Mutating a minibinder against a MarR family regulator

Our target is a DNA-binding MarR family transcriptional regulator from Actinomycetes: MSETEIAPVEQLDAAGNLIQLSGLVQSIYARVSDRHDLTPVQAKLLCVLLSGPRGMAELAACFGVEKAALTGLMDRAEKRGLAERSAVPGNRRALQVNLTDAGRRAAKAFHADIGEALNGLMADLTAADREQFSTTMAGIIASCRTGAGPC

Our starting design is a minibinder of 92 residues: SDEAHRELIEVVEELGDKELKELMEKAKEYYEAGDPKNAYIYFMLVHLRATDLYYLALESPEDPKMRKMAEEAERAYKLAKQLADEALARVS

Predicted complex (target, then binder):
């Protein structure tokens, strides 16, 4: 038996743990969304818009879908008074989406609650292990965003 | 099972989502190669994407196209989870 067989097993265990951790994160996300009277996709929309208005093409890219698939989400968010669509300044054929005042309050409340809930996953870690985990995750995310990493 | 795998391939094609198709190609490759660890990973990724599509489709319950998408996405995420669980059992 070669050392190669042992190494792939260990690599697959880490990847399997990432998948299982992702499931835990999604479960918490769903529970917190429900607590705030939001569907998971509505909660995602609000969080994306916290940093400012987004074009419809930009949102479609965030959700990985065509703009037409977002119509229902946008209609429901507007009906609930959480978001509003308007023409992009200088481009009347393009729409952008922004949070209303009520939507911003809901987004901030959700953001605080989801942050606390996700931090609960790490409650049993020592401060040192938590810091190392956070630093390692940040490095992975940064690599994916620059296009230099495995993503 | 081979039956669930064929059903998943079919429903992923019907959904027509680019990301889901790409993930399913990888899942199929590892499934057919008898690599249960990687099959598990990619079936779970298919499951997660199909679940996202399902919840998005539910935002438009009055639209017949989105209702069909919800039905197909639900079948896809259930089949993908079943296949992932089967693959995981073969790893242990």
């Amino acid at each position: 038996m070669s050392e190669t067989e042992i190494a792939p097993v260990e690599q697959l265990d880490a990847a399997g743990n990432l998948i299982q951790l992702s499931g835990l994160v999604q479960s918490i996300y769903a529970r917190v969304s429900d607590r705030h009277d939001l569907t998971p996709v509505q909660a995602k929309l609000l969080c994306v818009l916290l940093s400012g208005p987004r074009g419809m093409a930009e949102l479609a890219a965030c959700f990985g879908v065509e703009k037409a698939a977002l119509t229902g989400l946008m209609d429901r968010a507007e009906k609930r008074g959480l978001a509003e669509r308007s023409a992009v300044p200088g481009n009347r054929r393009a729409l952008q989406v922004n949070l209303t005042d009520a939507g911003r309050r809901a987004a901030k409340a959700f953001h605080a609650d989801i942050g606390e809930a996700l931090n609960g996953l790490m409650a049993d870690l020592t401060a040192a292990d938590r810091e190392q985990f956070s630093t390692t995750m940040a490095g992975i995310i940064a690599s994916c965003r620059t296009g230099a990493g495995p993503c | 099972s081979d039956e669930a795998h064929r059903e998943l391939i079919e429903v992923v094609e019907e959904l027509g989502d680019k990301e889901l198709k790409e993930l399913m190609e990888k899942a199929k490759e590892y499934y057919e190669a008898g690599d249960p660890k990687n099959a598990y990973i990619y079936f779970m990724l298919v499951h997660l994407r199909a679940t996202d599509l399902y919840y998005l489709a539910l935002e438009s319950p009055e639209d017949p196209k989105m209702r069909k998408m919800a039905e197909e996405a639900e079948r896809a995420y259930k089949l993908a989870k079943q296949l992932a669980d089967e693959a995981l059992a073969r790893v242990s």

The binder meets the site mainly through its third helix. Binder residues Tyr40, Ile41, Met44 and Leu45 gather around target Ile19, and further along, Arg49 reaches a target loop, Leu56 a hydrophobic patch and Glu59 a more polar one. All structures and effects on binding here come from computation, with none measured. Each step mutates the best design so far, which we call the template.

We begin with Leu56Ala, and the predicted effect on affinity is strongly detrimental. Leu56 rests against target Val65, Ala69 and Leu73, whereas the alanine variant cannot be placed reliably on the target. A methyl group is probably too small to cover that patch.

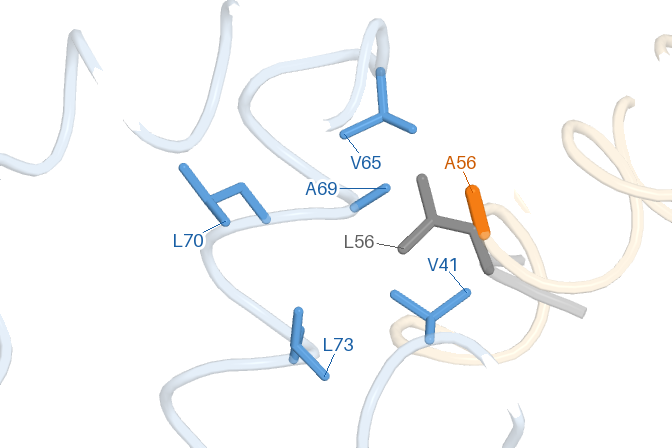
Leu56Ala with target Val41, Val65, Ala69, Leu70 and Leu73, showing the old side chain in gray, the new in orange and target residues in blue. Only one of the repeated predictions is pictured each time, with dashes for its possible hydrogen bonds; the discussion ignores those that don't recur across predictions.

In the presence of Glu59Asn, modelled binding appears greatly diminished. Glu59 hydrogen-bonds to target Thr39 and Gln42, lies against Val41 and Leu73, and forms a salt bridge with Arg76. Asparagine is shorter and uncharged, which may be why no clear binding mode remains.

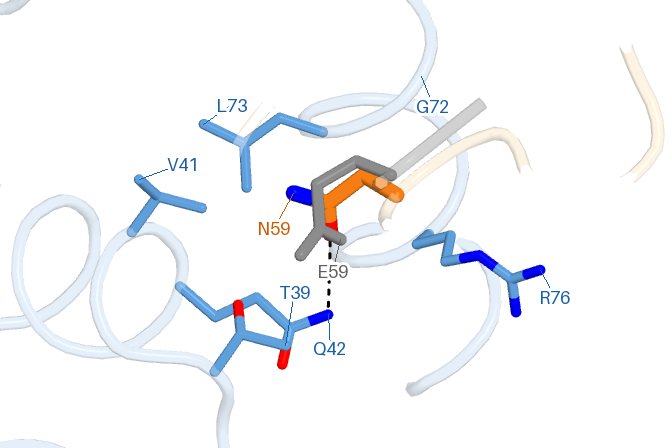
Glu59Asn with target Thr39, Val41, Gln42, Gly72, Leu73 and Arg76.

Binding after Glu72Arg/Asp85Asn is predicted to be about the same. Both mutations lie in the binder's fourth helix. Neither original residue holds a lasting contact with the target, nor does Arg72, and Asn85 only grazes target Thr4. We keep the template.

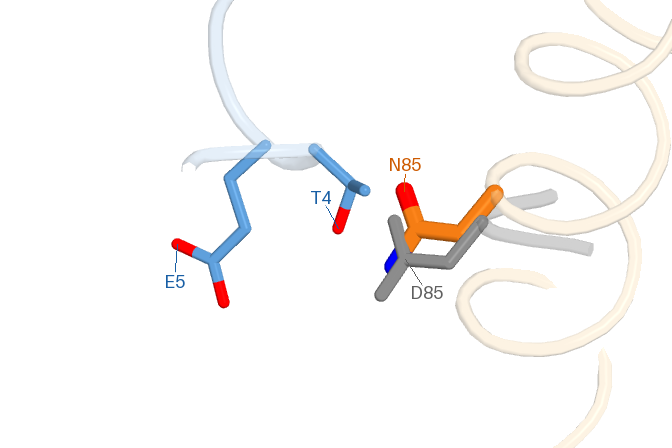
Asp85Asn with target Thr4 and Glu5.

After Glu72Arg alone, the binder is expected to roughly match the template in affinity. Neither side chain engages the target, which probably explains why reversing the charge matters so little.

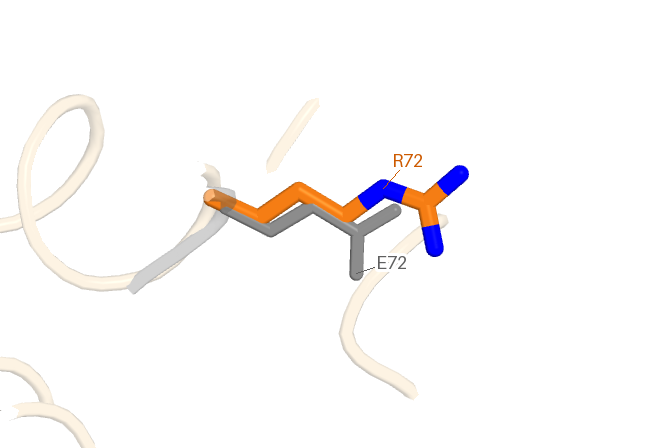
Glu72Arg, with no target residue near enough to draw.

It seems that Asn38Trp, placed in the template, is inconsequential for predicted binding. Asn38, in the third helix, has no stable partner on the target, while tryptophan reaches target Ala15. The extra contact brings no evident benefit and is not carried forward.

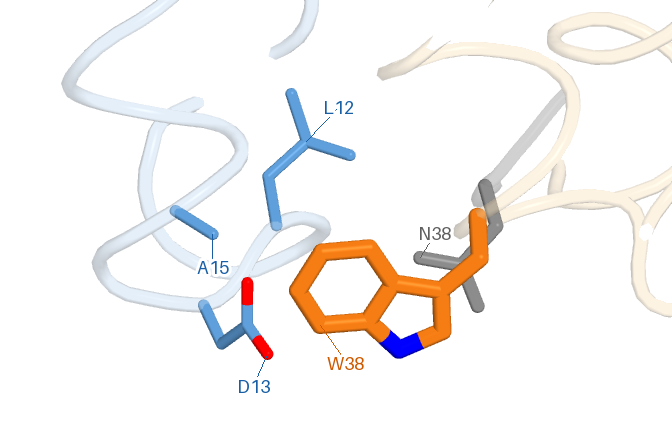
Asn38Trp with target Leu12, Asp13 and Ala15.

For Lys37Phe/Met44Val, the computed effect on affinity is detrimental. In the template's third helix, Lys37 makes no persistent contact and Met44 leans on target Ile19. The variant's placement is uncertain. The shorter, branched valine may cover Ile19 poorly, but we cannot separate the two mutations.

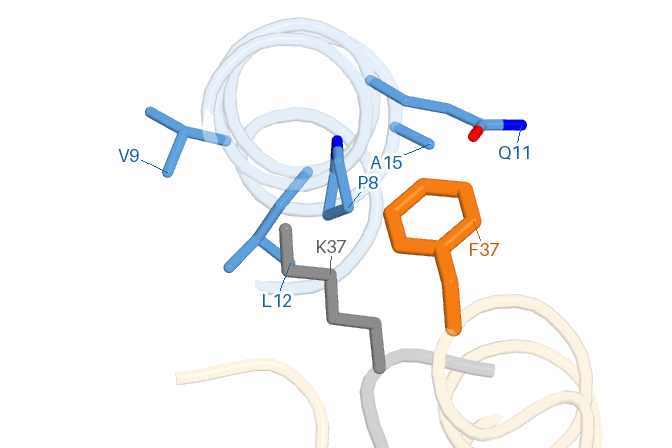
Lys37Phe with target Pro8, Val9, Gln11, Leu12 and Ala15.

With Arg49Val/Glu59Tyr, predicted binding appears sharply diminished, and no dependable complex emerges. Arg49 hydrogen-bonds to the backbone of target Phe63 and Gly64, which a valine side chain cannot do. Tyrosine, meanwhile, puts a bulky neutral ring where Glu59 pairs with target Arg76. Either change could be responsible.

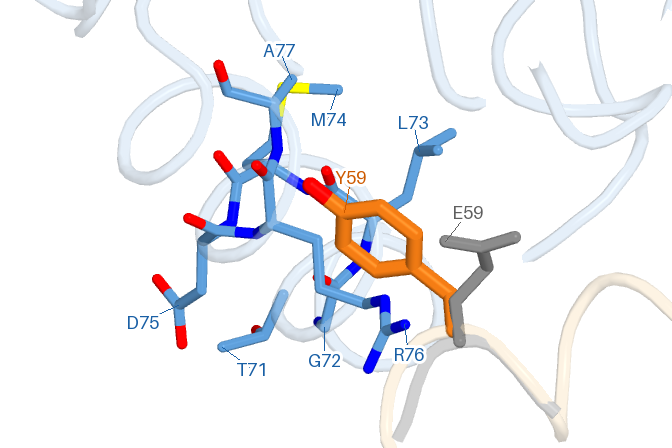
Glu59Tyr, overlaid on the template's pose, with target Thr71, Gly72, Leu73, Met74, Asp75, Arg76 and Ala77.

Computed binding after Tyr55Val is essentially the same. Tyr55, in the third helix, only brushes target Val41. Valine sits more snugly against it, and binder Leu88 gains contact with target Pro8. These additions apparently count for little, and the template stays.

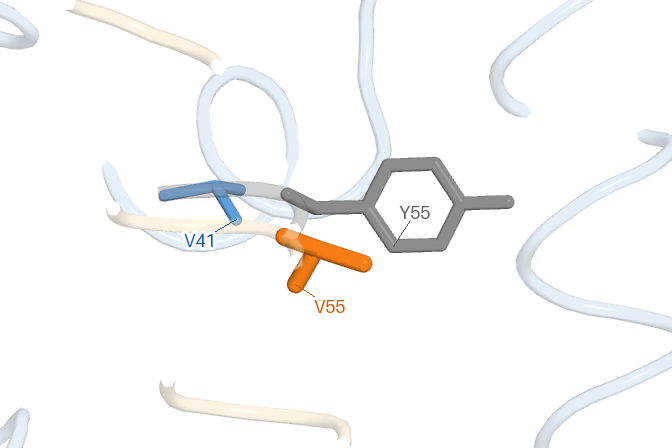
Tyr55Val with target Val41.

After Tyr40Asp, we expect a large loss in affinity relative to the template. The ring of Tyr40 lies against target Ile19, and with aspartate the binder finds no well-defined position. A small, charged side chain is probably a poor partner for this hydrophobic surface.

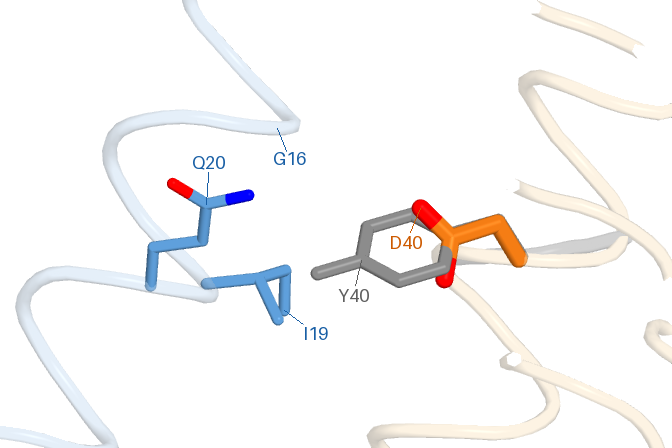
Tyr40Asp, overlaid on the template's pose, with target Gly16, Ile19 and Gln20.

His5Phe/Leu56Ile seems to make little difference to modelled binding. Position 5, in the binder's first helix, has no regular target contact either way. Ile56 keeps target Ala69 but trades Val65 and Leu73 for Val41 and Phe63. Binder Met66 settles against target Ala69, while Glu59 loses its close packing with target Thr39, Gln42 and Arg76. The pair is not kept, but set beside alanine, it suggests that position 56 needs hydrophobic bulk more than an exact shape.

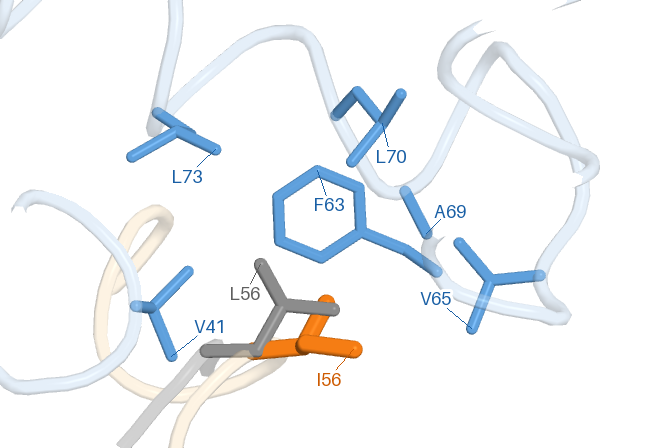
Leu56Ile with target Val41, Phe63, Val65, Ala69, Leu70 and Leu73.

The predicted effect of Glu59Asp on affinity is severely detrimental, and the binding geometry becomes unclear. Aspartate retains the charge but is one methylene shorter. We can infer that charge is insufficient without the reach to meet target Thr39, Gln42 and Arg76.

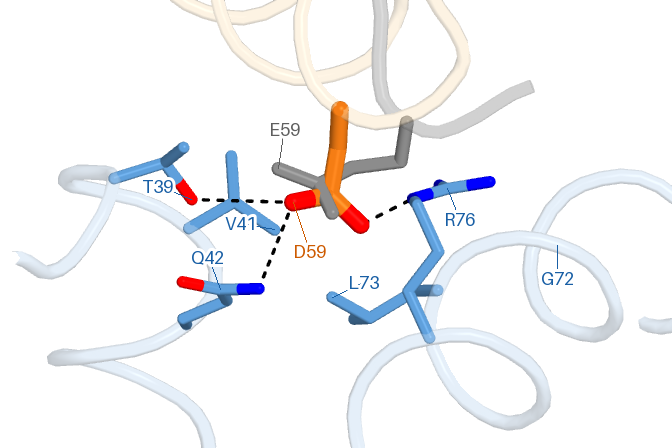
Glu59Asp with target Thr39, Val41, Gln42, Gly72, Leu73 and Arg76.

In the presence of Lys37Ala/Glu59Arg, computed binding appears much diminished, with no trustworthy arrangement of the two chains. Arginine brings a positive charge to the position that pairs with target Arg76. Since Lys37 has no consistent contact in the template, Glu59Arg is the likelier cause, although this step does not isolate it.

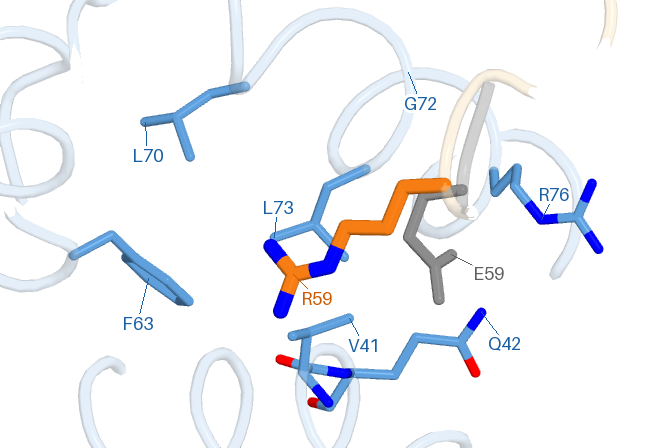
Glu59Arg, overlaid on the template's pose, with target Val41, Gln42, Phe63, Leu70, Gly72, Leu73 and Arg76.

Binding after Arg49Ala is predicted to be far weaker. Alanine lacks the guanidinium group that bonds to the backbone of target Phe63 and Gly64, and the binder no longer docks convincingly. That hold on the loop appears important even when Glu59 is left intact.

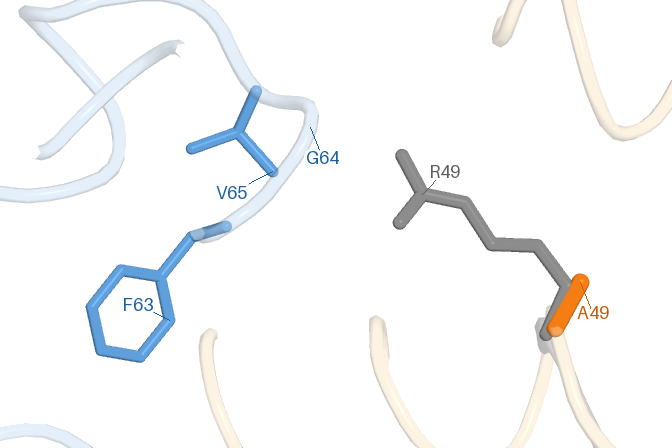
Arg49Ala with target Phe63, Gly64 and Val65.

After Met66Leu, the binder is expected to lose affinity relative to the template, still our starting design. Both side chains, in the fourth helix, make only glancing contact with target Ala69. Binder Glu59 loses its packing against target Thr39, but the contacts offer no firm explanation.

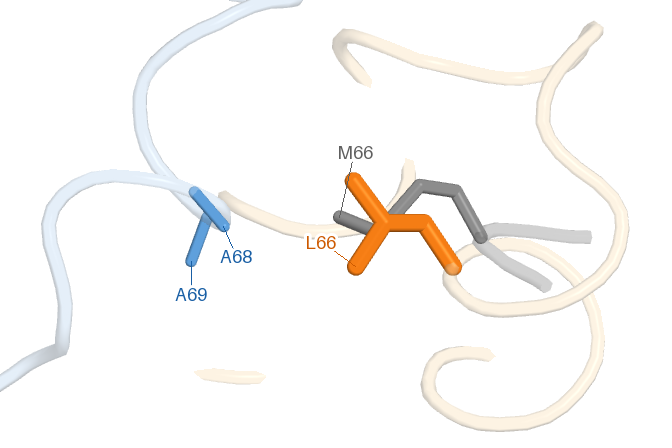
Met66Leu with target Ala68 and Ala69.

It seems that Leu48Phe, placed in the template, is highly favorable to predicted binding. Leu48, in the third helix, just skims target Ser22 and Gln26. Phenylalanine lies across target Ile19, Ser22, Gly23 and Gln26. Glycine leaves a shallow hollow on a helix surface, and the broad ring plausibly fills it. The gain comes despite binder Asp85 approaching the similarly charged target Glu5. This variant becomes the template.

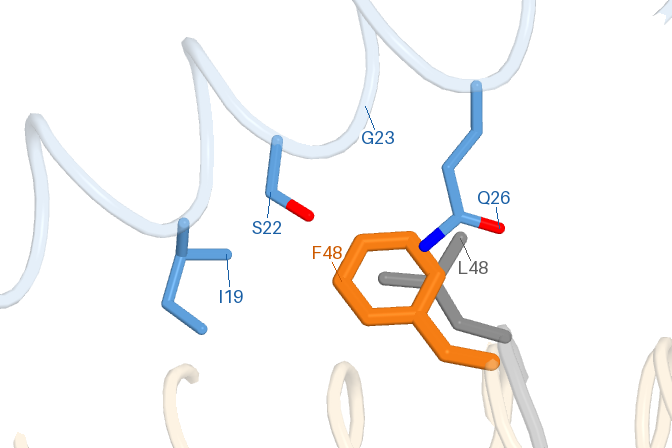
Leu48Phe with target Ile19, Ser22, Gly23 and Gln26.

For Phe48Tyr/Leu58Lys, no appreciable effect on affinity is expected. Tyr48 stays against target Ile19, Gly23 and Gln26, gives up Ser22, and hydrogen-bonds to the backbone of Ile19 and Gly23. Position 58, in the same binder helix, has only a marginal contact with target Arg76 either way, and binder Asp85 is no longer close to target Glu5. The new bonds may merely repay the cost of burying a hydroxyl. The template keeps Phe48 and Leu58.

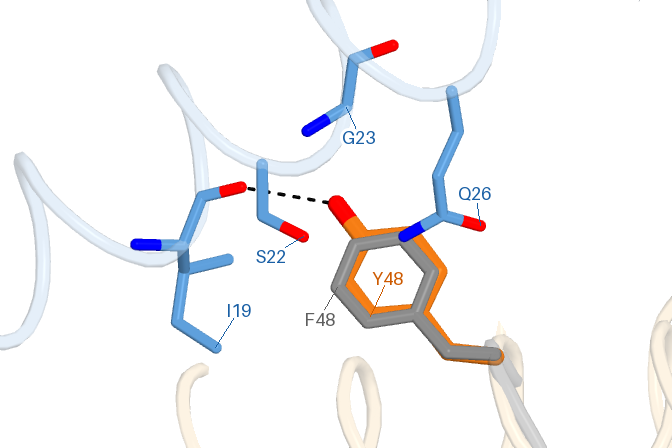
Phe48Tyr with target Ile19, Ser22, Gly23 and Gln26.

With Leu15Val/Tyr55Asn, modelled binding appears enhanced. Position 15, in the binder's first helix, has no sustained target contact before or after. Tyr55 rests on target Pro40 in this template, whereas Asn55 only lightly meets Pro40 and Val41. The contacts do not explain the gain, and neither mutation can take the credit alone. Both are carried forward.

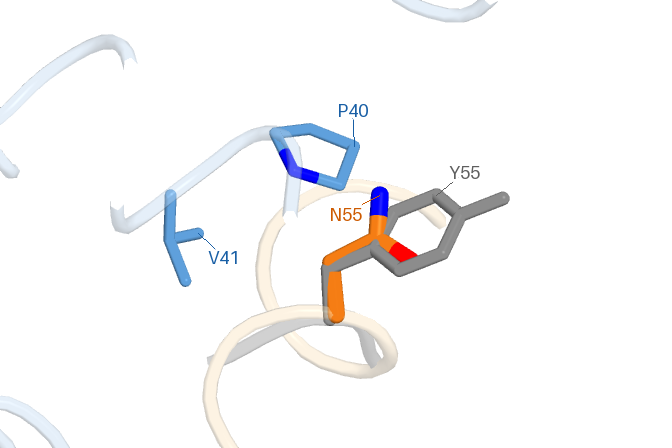
Tyr55Asn with target Pro40 and Val41.

The best design overall carries Leu15Val/Leu48Phe/Tyr55Asn and is predicted to bind far better than the start: SDEAHRELIEVVEEVGDKELKELMEKAKEYYEAGDPKNAYIYFMLVHFRATDLYNLALESPEDPKMRKMAEEAERAYKLAKQLADEALARVS

Its interface is modelled with confidence and still centers on the third helix. Binder Lys37 now forms a salt bridge with target Asp13, Leu88 meets target Leu12, and Glu59 engages target Arg76 through a backbone hydrogen bond in place of the salt bridge.

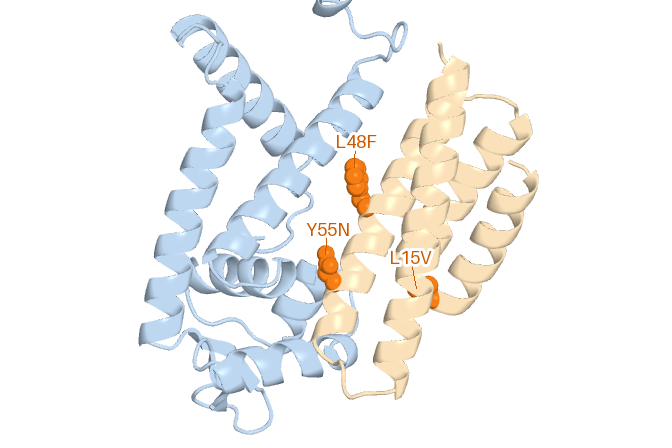
The final complex, with the target pale blue, the binder pale orange and side chains that differ from the start as orange spheres.

So what does this target want? The predictions favor a helix that surrounds target Ile19 with hydrophobic side chains at binder positions 40, 41, 44 and 45, and lays an aromatic ring at 48 over target Gly23. They favor arginine at 49 for the backbone of the target loop, and a bulky aliphatic residue, leucine or isoleucine, at 56. At 59 they favor glutamate, which seems to have the length and chemistry to bond with target Thr39 and Gln42. Val15 and Asn55 are favored as a pair.

They argue against aspartate at binder position 40, alanine at 49 or 56, leucine at 66, the Lys37Phe/Met44Val pair and even conservative replacement of Glu59. Simply adding contact at the margins, as with Trp38 or Val55, brings no predicted gain.